Designing a minibinder against a bacterial sugar metabolism regulator

The target is a bacterial transcriptional regulator of sugar metabolism, or possibly one domain of it. The site is a largely helical surface bordered by strand and loop residues.

Target sequence: MVLQELQQFFVRHKKVSLAELQLHFRIDADALRGMLGRLIRKGRIRKMEDSKTCGGCHSCADEAIEFYEWVNIKK

Starting minibinder, 90 residues: SERARRRRIERSARILRRLVRYRMREMRGHPRVVRHLERVERALESDLGALRRVIREAEELMREVRDPEERDVLSRLRNALKSLYELVNQ

Predicted complex (target, then binder):
Amino acid sequence: MVLQELQQFFVRHKKVSLAELQLHFRIDADALRGMLGRLIRKGRIRKMEDSKTCGGCHSCADEAIEFYEWVNIKK
Amino acid sequence: SERARRRRIERSARILRRLVRYRMREMRGHPRVVRHLERVERALESDLGALRRVIREAEELMREVRDPEERDVLSRLRNALKSLYELVNQ
């Protein structure tokens, strides 16, 4: 199932951009965000804050890359 | 449709160009990888016919580098380039 493959991708790579997911799975960003939302609600991943402002903030929104990371579930 | 396919190609190339630029900043301490990323960026901007060449270059560089971070970036880049190559050559 695509959701299981998506989770495995995070287990393998830990920190993953939406861009990489779009290219790898060939799924639209909006559909991916829906599936990522399911993994977030399950506590498996979290969306990273884009708190590191781009040094040149002007085009940040256009060039911003959404990152998600694997939640390290201890034990 | 052929028009929809061409739009997907353009979108995918744009997405990958943004990721490549991000990786160039992330890999500043890794000059061999940065030089390859620069070549990939140029291919994506102006010559998608060069996709086969830059994929081969990524694979060759993966065989040479030992750093796990470098290998991970190159492997993920190579896979993304292959996805675009398949779309271009459908």
């Amino acid at each position: 199932m695509v959701l299981q493959e998506l989770q495995q991708f995070f287990v393998r790579h830990k920190k993953v951009s939406l861009a990489e997911l779009q290219l790898h799975f060939r799924i639209d960003a909006d559909a991916l965000r829906g599936m990522l939302g399911r993994l977030i609600r399950k506590g498996r991943i979290r969306k990273m804050e884009d708190s590191k402002t781009c040094g040149g903030c002007h085009s940040c929104a256009d060039e911003a890359i959404e990152f998600y990371e694997w939640v390290n579930i201890k034990k | 449709s052929e028009r929809a396919r061409r739009r997907r190609i353009e979108r995918s190339a744009r997405i990958l160009r943004r990721l490549v630029r991000y990786r160039m900043r992330e890999m500043r301490g890794h000059p061999r990888v940065v030089r390859h990323l620069e070549r990939v960026e140029r291919a994506l901007e102006s010559d998608l016919g060069a996709l086969r060449r830059v994929i081969r270059e990524a694979e060759e560089l993966m065989r040479e580098v030992r750093d796990p971070e470098e290998r991970d970036v190159l492997s993920r880049l190579r896979n993304a380039l292959k996805s675009l190559y398949e779309l271009v050559n459908q």

The structures here are modeled, so every effect on binding is a prediction and not a measurement.

The starting binder uses helices 1 and 4. Helix 1 lies against target A19, E20, L23, I65 and F67, while helix 4 makes mostly polar contacts, including those with target H13, K15, E20 and R26. Each variant is built on the best design so far, called the parent. Replacements are always in the binder, and target residues are labeled as such.

1. E60→R/S83→V. E60, on helix 3, has no stable contact with the target. S83, on helix 4, hydrogen bonds to the backbone of target L23 and, through its own backbone, to target R26. With both replacements made, the binder is predicted to bind worse, so the starting design remains the parent. R60 makes no lasting contact either, V83 only grazes target L23, and I15 and L16 lose their packing on that leucine. The lost hydrogen bonds may matter in this setting, but their effect cannot be separated from the charge reversal at 60.

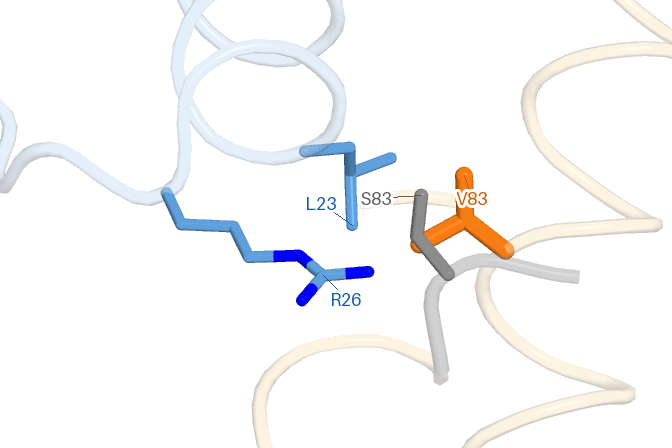
S83→V beside target L23 and R26, with the old side chain in gray, the new one in orange and target residues in blue. In every panel, a dashed line is a polar contact in that particular model; only those that persist from model to model count as bonds in the text.

2. S12→H/R23→W. On helix 1, S12 just brushes target L23, and R23 forms a salt bridge with target E20. The predicted effect on binding is an improvement, and this variant becomes the parent. H12 packs against target L23, while W23 has little contact with target E20. A ring reaching the leucine better than serine does is a plausible reason, although either replacement could contribute.

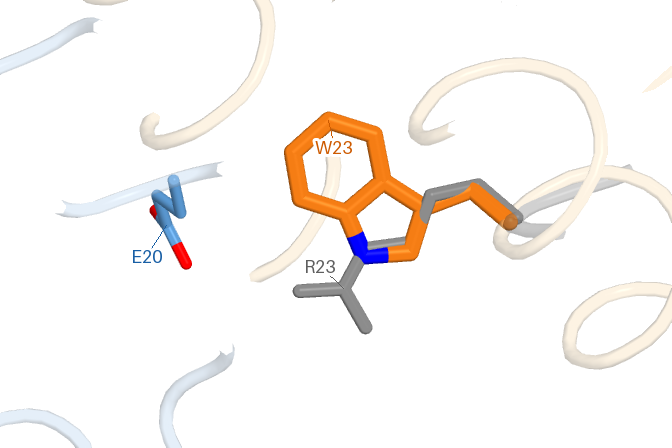
R23→W next to target E20.

3. L16→F/S46→G/A80→L. L16 rests on target L23, A80 on helix 4 hardly reaches it, and S46 sits in a loop without a stable target contact. In the model, the combination helps binding, and all three replacements are carried forward. F16 stays on target L23, and L80 packs against target E20, L23 and H24. The larger side chains probably bury more nonpolar surface, enough to outweigh losses that include the S83 hydrogen bond to the target L23 backbone and the E86 salt bridge to target R26.

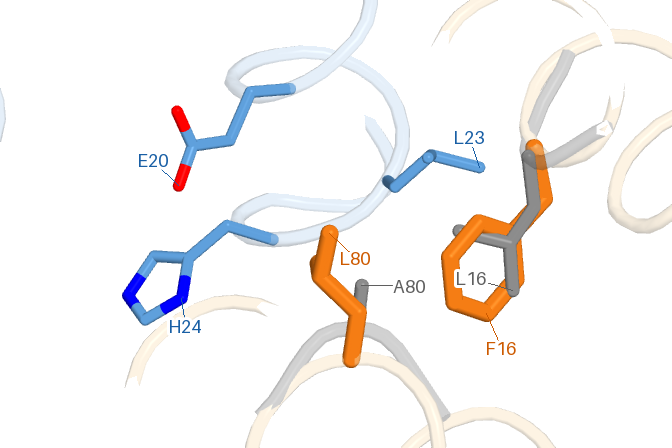
A80→L and L16→F with target E20, L23 and H24.

4. L87→V. L87, near the end of helix 4, makes only glancing contact with target R26. If it is shortened to valine, the binder is expected to bind about equally well, and the parent stays. V87 is just as peripheral, which may explain the tolerance. Elsewhere, R18 packs against target E63 and E86 regains its salt bridge to target R26, without a clear benefit.

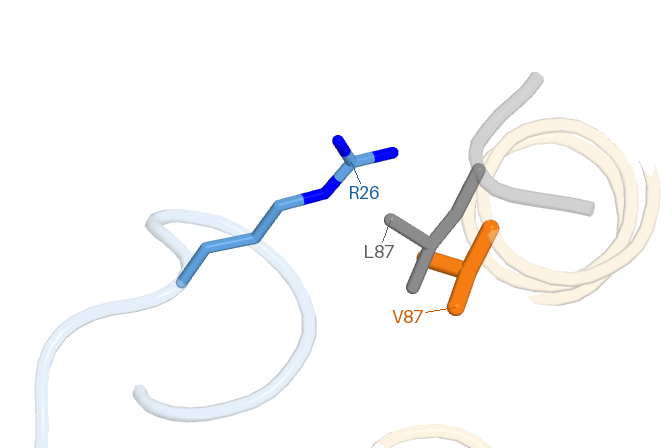
L87→V near target R26.

5. R18→K/R21→E/R25→G. All three arginines are on helix 1, where R18 skims target I65 and the others make no persistent contact. Judged against the parent, the computed effect on binding is roughly neutral, and the variant is not kept. K18 packs against target I65, and E86 again pairs with target R26. Positions 21 and 25 seem to lie far enough outside the interface to accept a charge reversal and a glycine.

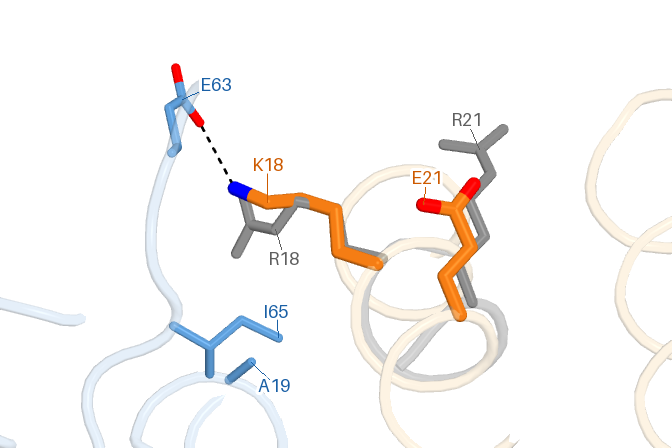
R18→K and R21→E with target A19, E63 and I65.

6. Y22→Q/W23→H/R76→K. Y22, on helix 1, hydrogen bonds to target K15 and lies against target I65 and F67, while W23 grazes target E20. R76, on helix 4, packs against target H13, hydrogen bonds to the target K15 backbone and forms a salt bridge with target E20. When modeled, these replacements hurt binding badly and are dropped. Q22 keeps only the contact with target F67, and H23 remains marginal. K76 retains the packing and salt bridge but loses the backbone hydrogen bond. Positive charge alone may not substitute for arginine's branched hydrogen bond donors, though losing the tyrosine ring could matter as much.

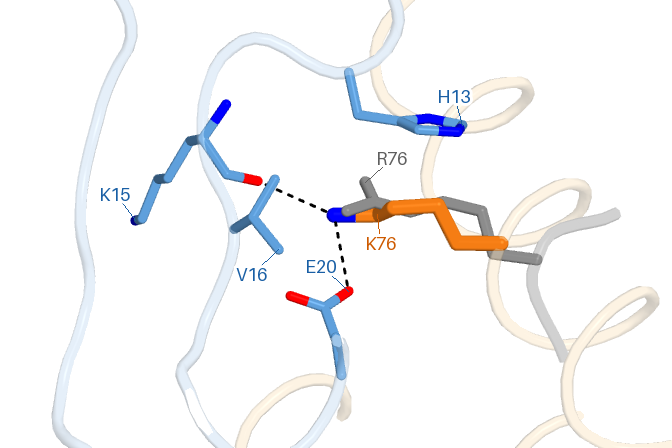
R76→K among target H13, K15, V16 and E20.

7. R25→P/E86→A. R25 has no regular partner on the target, and E86, on helix 4, only brushes target R26. With these replacements, the binder is predicted to bind worse, so the parent stands. The new residues engage the target no more than the old ones, and some contacts are gained elsewhere, such as L19 on target A19. The contacts therefore don't explain the result. Proline lacks a backbone NH and may destabilize helix 1.

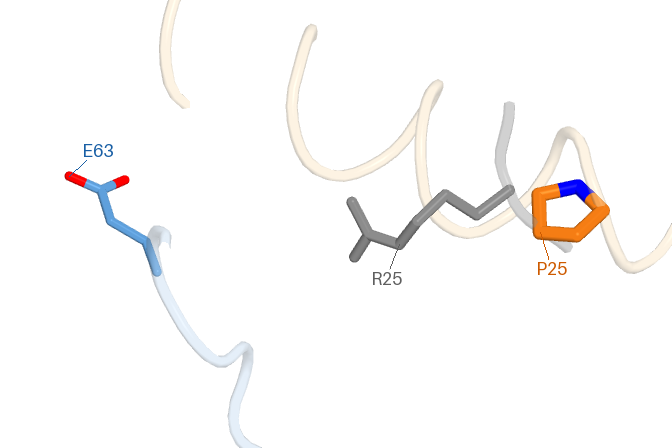
R25→P, shown with target E63.

8. H12→S/W23→R/L80→A. These restore three starting residues. In the parent, H12 rests on target L23, W23 skims target E20, and L80 covers target E20, L23 and H24. The predicted effect on binding is a large reduction, and the parent is retained. R23 recovers its salt bridge to target E20, but S12 hardly reaches target L23 and A80 contacts only that leucine. The binder shifts, drawing I15 off target L23 and adding contacts with target D62 and E63. The added polar interactions apparently cannot make up for the lost packing.

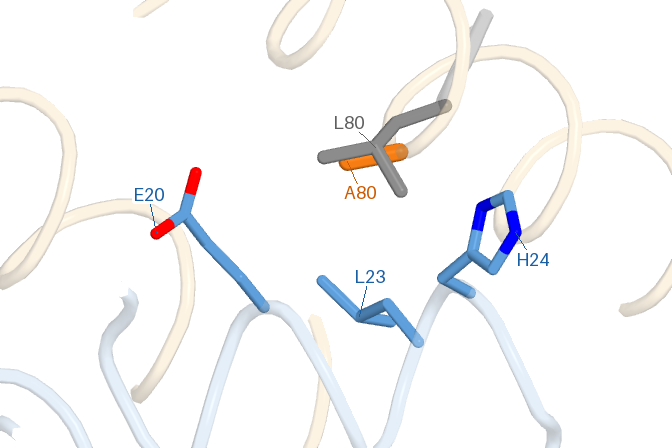
L80→A facing target E20, L23 and H24.

9. L19→R/L80→Y. L19, on helix 1, lies against target E20, and L80 against target E20, L23 and H24. Evaluated computationally, this pair hurts binding severely and is discarded. The model finds no reliable placement for the binder, so new contacts cannot be assigned. Arginine might look like a natural partner for glutamate, but both replacements are larger and more polar than leucine and may not fit here.

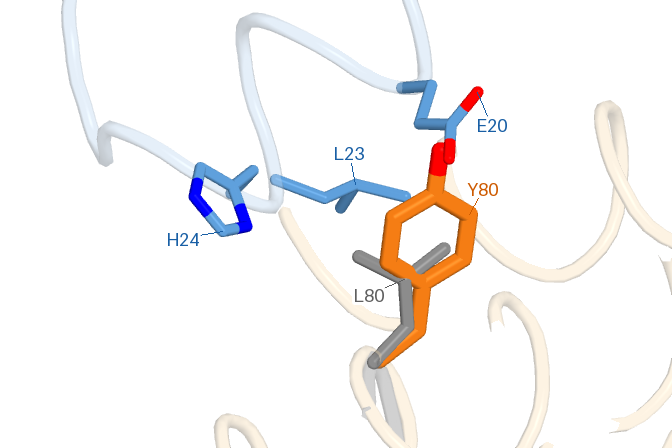
L80→Y with target E20, L23 and H24, the variant overlaid on the parent's pose.

10. R18→W/R76→S/L87→E. R18 and L87 lightly touch target I65 and R26, respectively, while R76 engages target H13, K15 and E20. If all three are replaced, the binder is expected to bind far worse, and the parent is unchanged. How the variant would sit on the target is uncertain. Serine has neither the reach nor the charge of R76, making it a likely cause, although the other replacements may add to the loss.

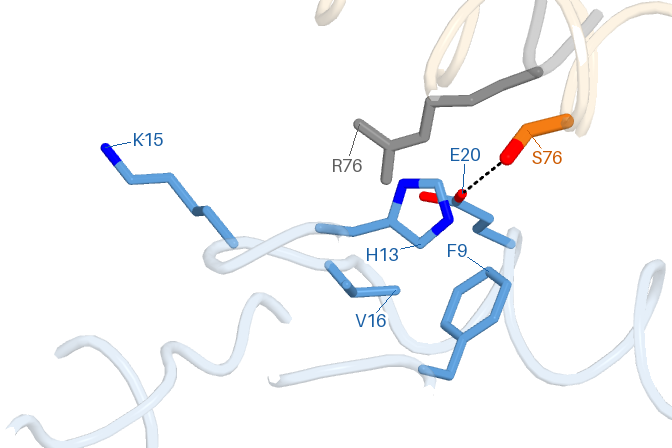
R76→S with target F9, H13, K15, V16 and E20.

11. L19→F. L19 packs against target E20. Relative to the parent, the modeled effect on binding is a reduction, so leucine stays. F19 contacts the same glutamate, and the contacts alone offer no explanation. The rigid, wider ring may simply fit less well, which would also be consistent with the result for the variant carrying the longer arginine.

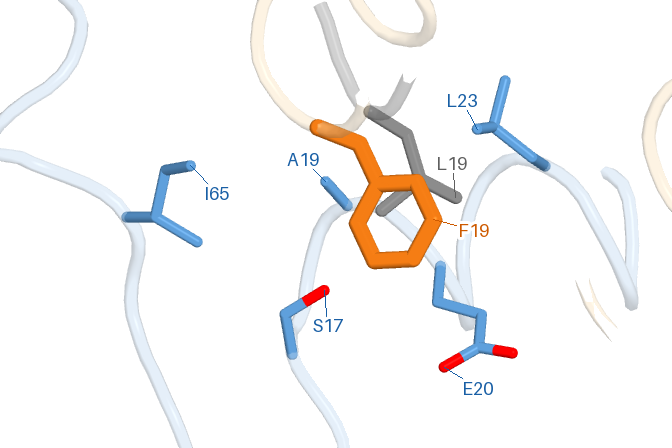
L19→F amid target S17, A19, E20, L23 and I65.

12. H12→I/R18→W/L87→W. H12 sits on target L23, while R18 and L87 make faint contact with target I65 and R26, respectively. In the prediction, this set hurts binding greatly and is not kept. I12 still packs against target L23, W18 meets target C60 and A64, and W87 stays peripheral. The binder shifts, and the S83 backbone loses its hydrogen bond to target R26. The bulky tryptophans may steer it into a less favorable position, though no single replacement can be blamed.

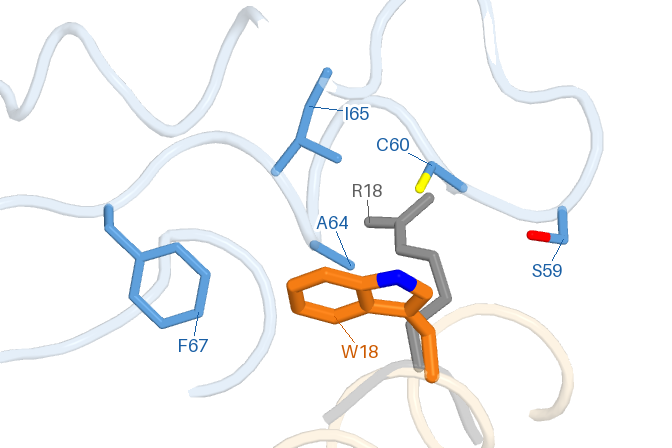
R18→W with target S59, C60, A64, I65 and F67, the parent overlaid on the variant's pose.

13. R76→Q/L87→F. R76 links target H13, the target K15 backbone and target E20, while L87 grazes target R26. With both changed, the binder is predicted to bind far worse, and the parent stays. No dependable bound arrangement emerges. Glutamine can hydrogen bond but cannot form a salt bridge. Every variant lacking R76 fares much worse, which suggests an anchoring role, although each carries other replacements too.

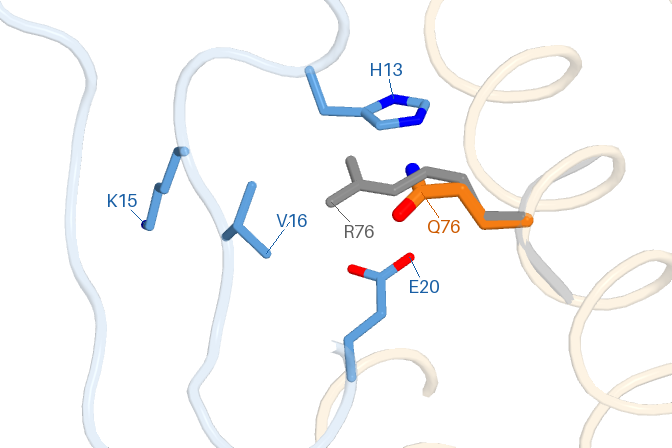
R76→Q with target H13, K15, V16 and E20, the variant superimposed on the parent's pose.

14. H12→F. H12 packs against target L23. The computed effect on binding is about neutral, so histidine is retained. F12 makes the same contact, while S83 loses a hydrogen bond to target R26. Position 12 seems to supply a ring for packing, with little need for histidine's polar atoms.

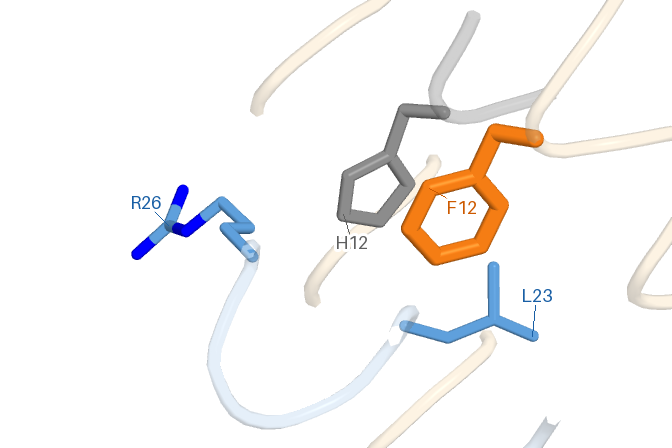
H12→F near target L23 and R26.

15. S83→V. In this parent, S83 hydrogen bonds to target R26 through both its side chain and its backbone. Modeled on its own, the replacement helps binding, and the variant becomes the parent. V83 packs against target R26, plausibly along the nonpolar part of the arginine. The same replacement is part of variant 1, where predicted binding falls. E60→R may be responsible there, or valine may suit the site only once its neighbors have changed and there is no hydrogen bond to the target L23 backbone left to lose.

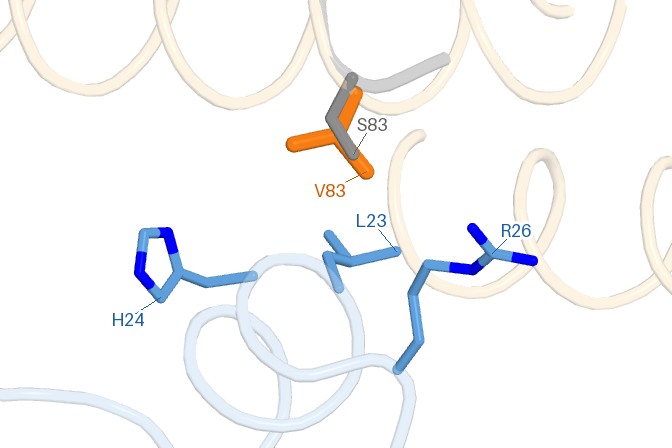
S83→V with target L23, H24 and R26.

16. H12→S/L80→A. H12 and L80 both rest on target L23, and L80 also meets target E20 and H24. If both are made smaller, the binder is expected to bind far worse, so the parent is kept. S12 and A80 scarcely reach target L23, and Y22 loses its hydrogen bond to target K15, although E86 pairs with target R26 again. Unlike variant 8, this one retains W23, so the loss points to packing at 12, 80 or both.

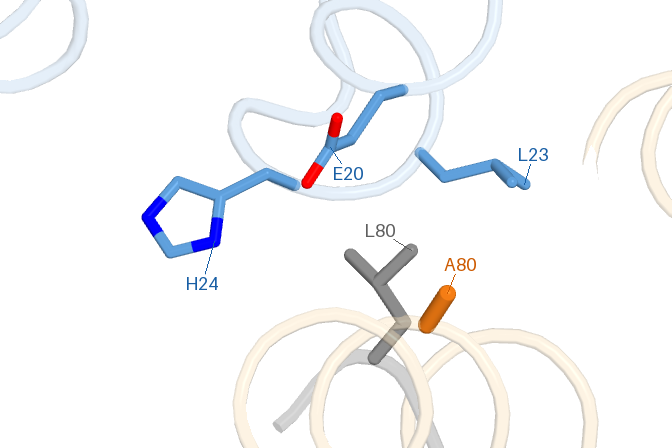
L80→A beside target E20, L23 and H24.

The best design overall is variant 15, which carries S12→H/L16→F/R23→W/S46→G/A80→L/S83→V. It is predicted to bind far better than the starting design, and its interface is modeled with confidence.

Final sequence: SERARRRRIERHARIFRRLVRYWMREMRGHPRVVRHLERVERALEGDLGALRRVIREAEELMREVRDPEERDVLSRLRNLLKVLYELVNQ

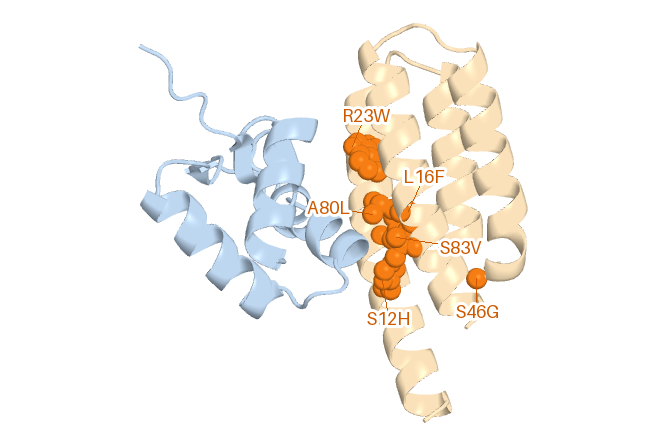
The final complex, with the target in pale blue, the binder in pale orange and side chains that differ from the start as orange spheres.

For this target, the predictions favor close packing around target L23, supplied by binder H12, I15, F16 and L80. Histidine or phenylalanine serves at 12, and leucine at 80 also covers target E20 and H24. Leucine is preferred to phenylalanine at 19, against target E20, and in the final setting valine is preferred to serine at 83, against target R26. Around this patch, the favored design keeps arginine at 76 for target H13, K15 and E20, tyrosine at 22 for target K15, I65 and F67, and the untested N79, which hydrogen bonds to target H24.

The predictions argue against shrinking 12 and 80 together or enlarging 19. On the less direct evidence of combined replacements, they also disfavor losing R76 or Y22, or introducing tyrosine at 80, tryptophan at 18 or proline in helix 1. Extra salt bridges at the edge of the site are not predicted to compensate for lost packing at its center.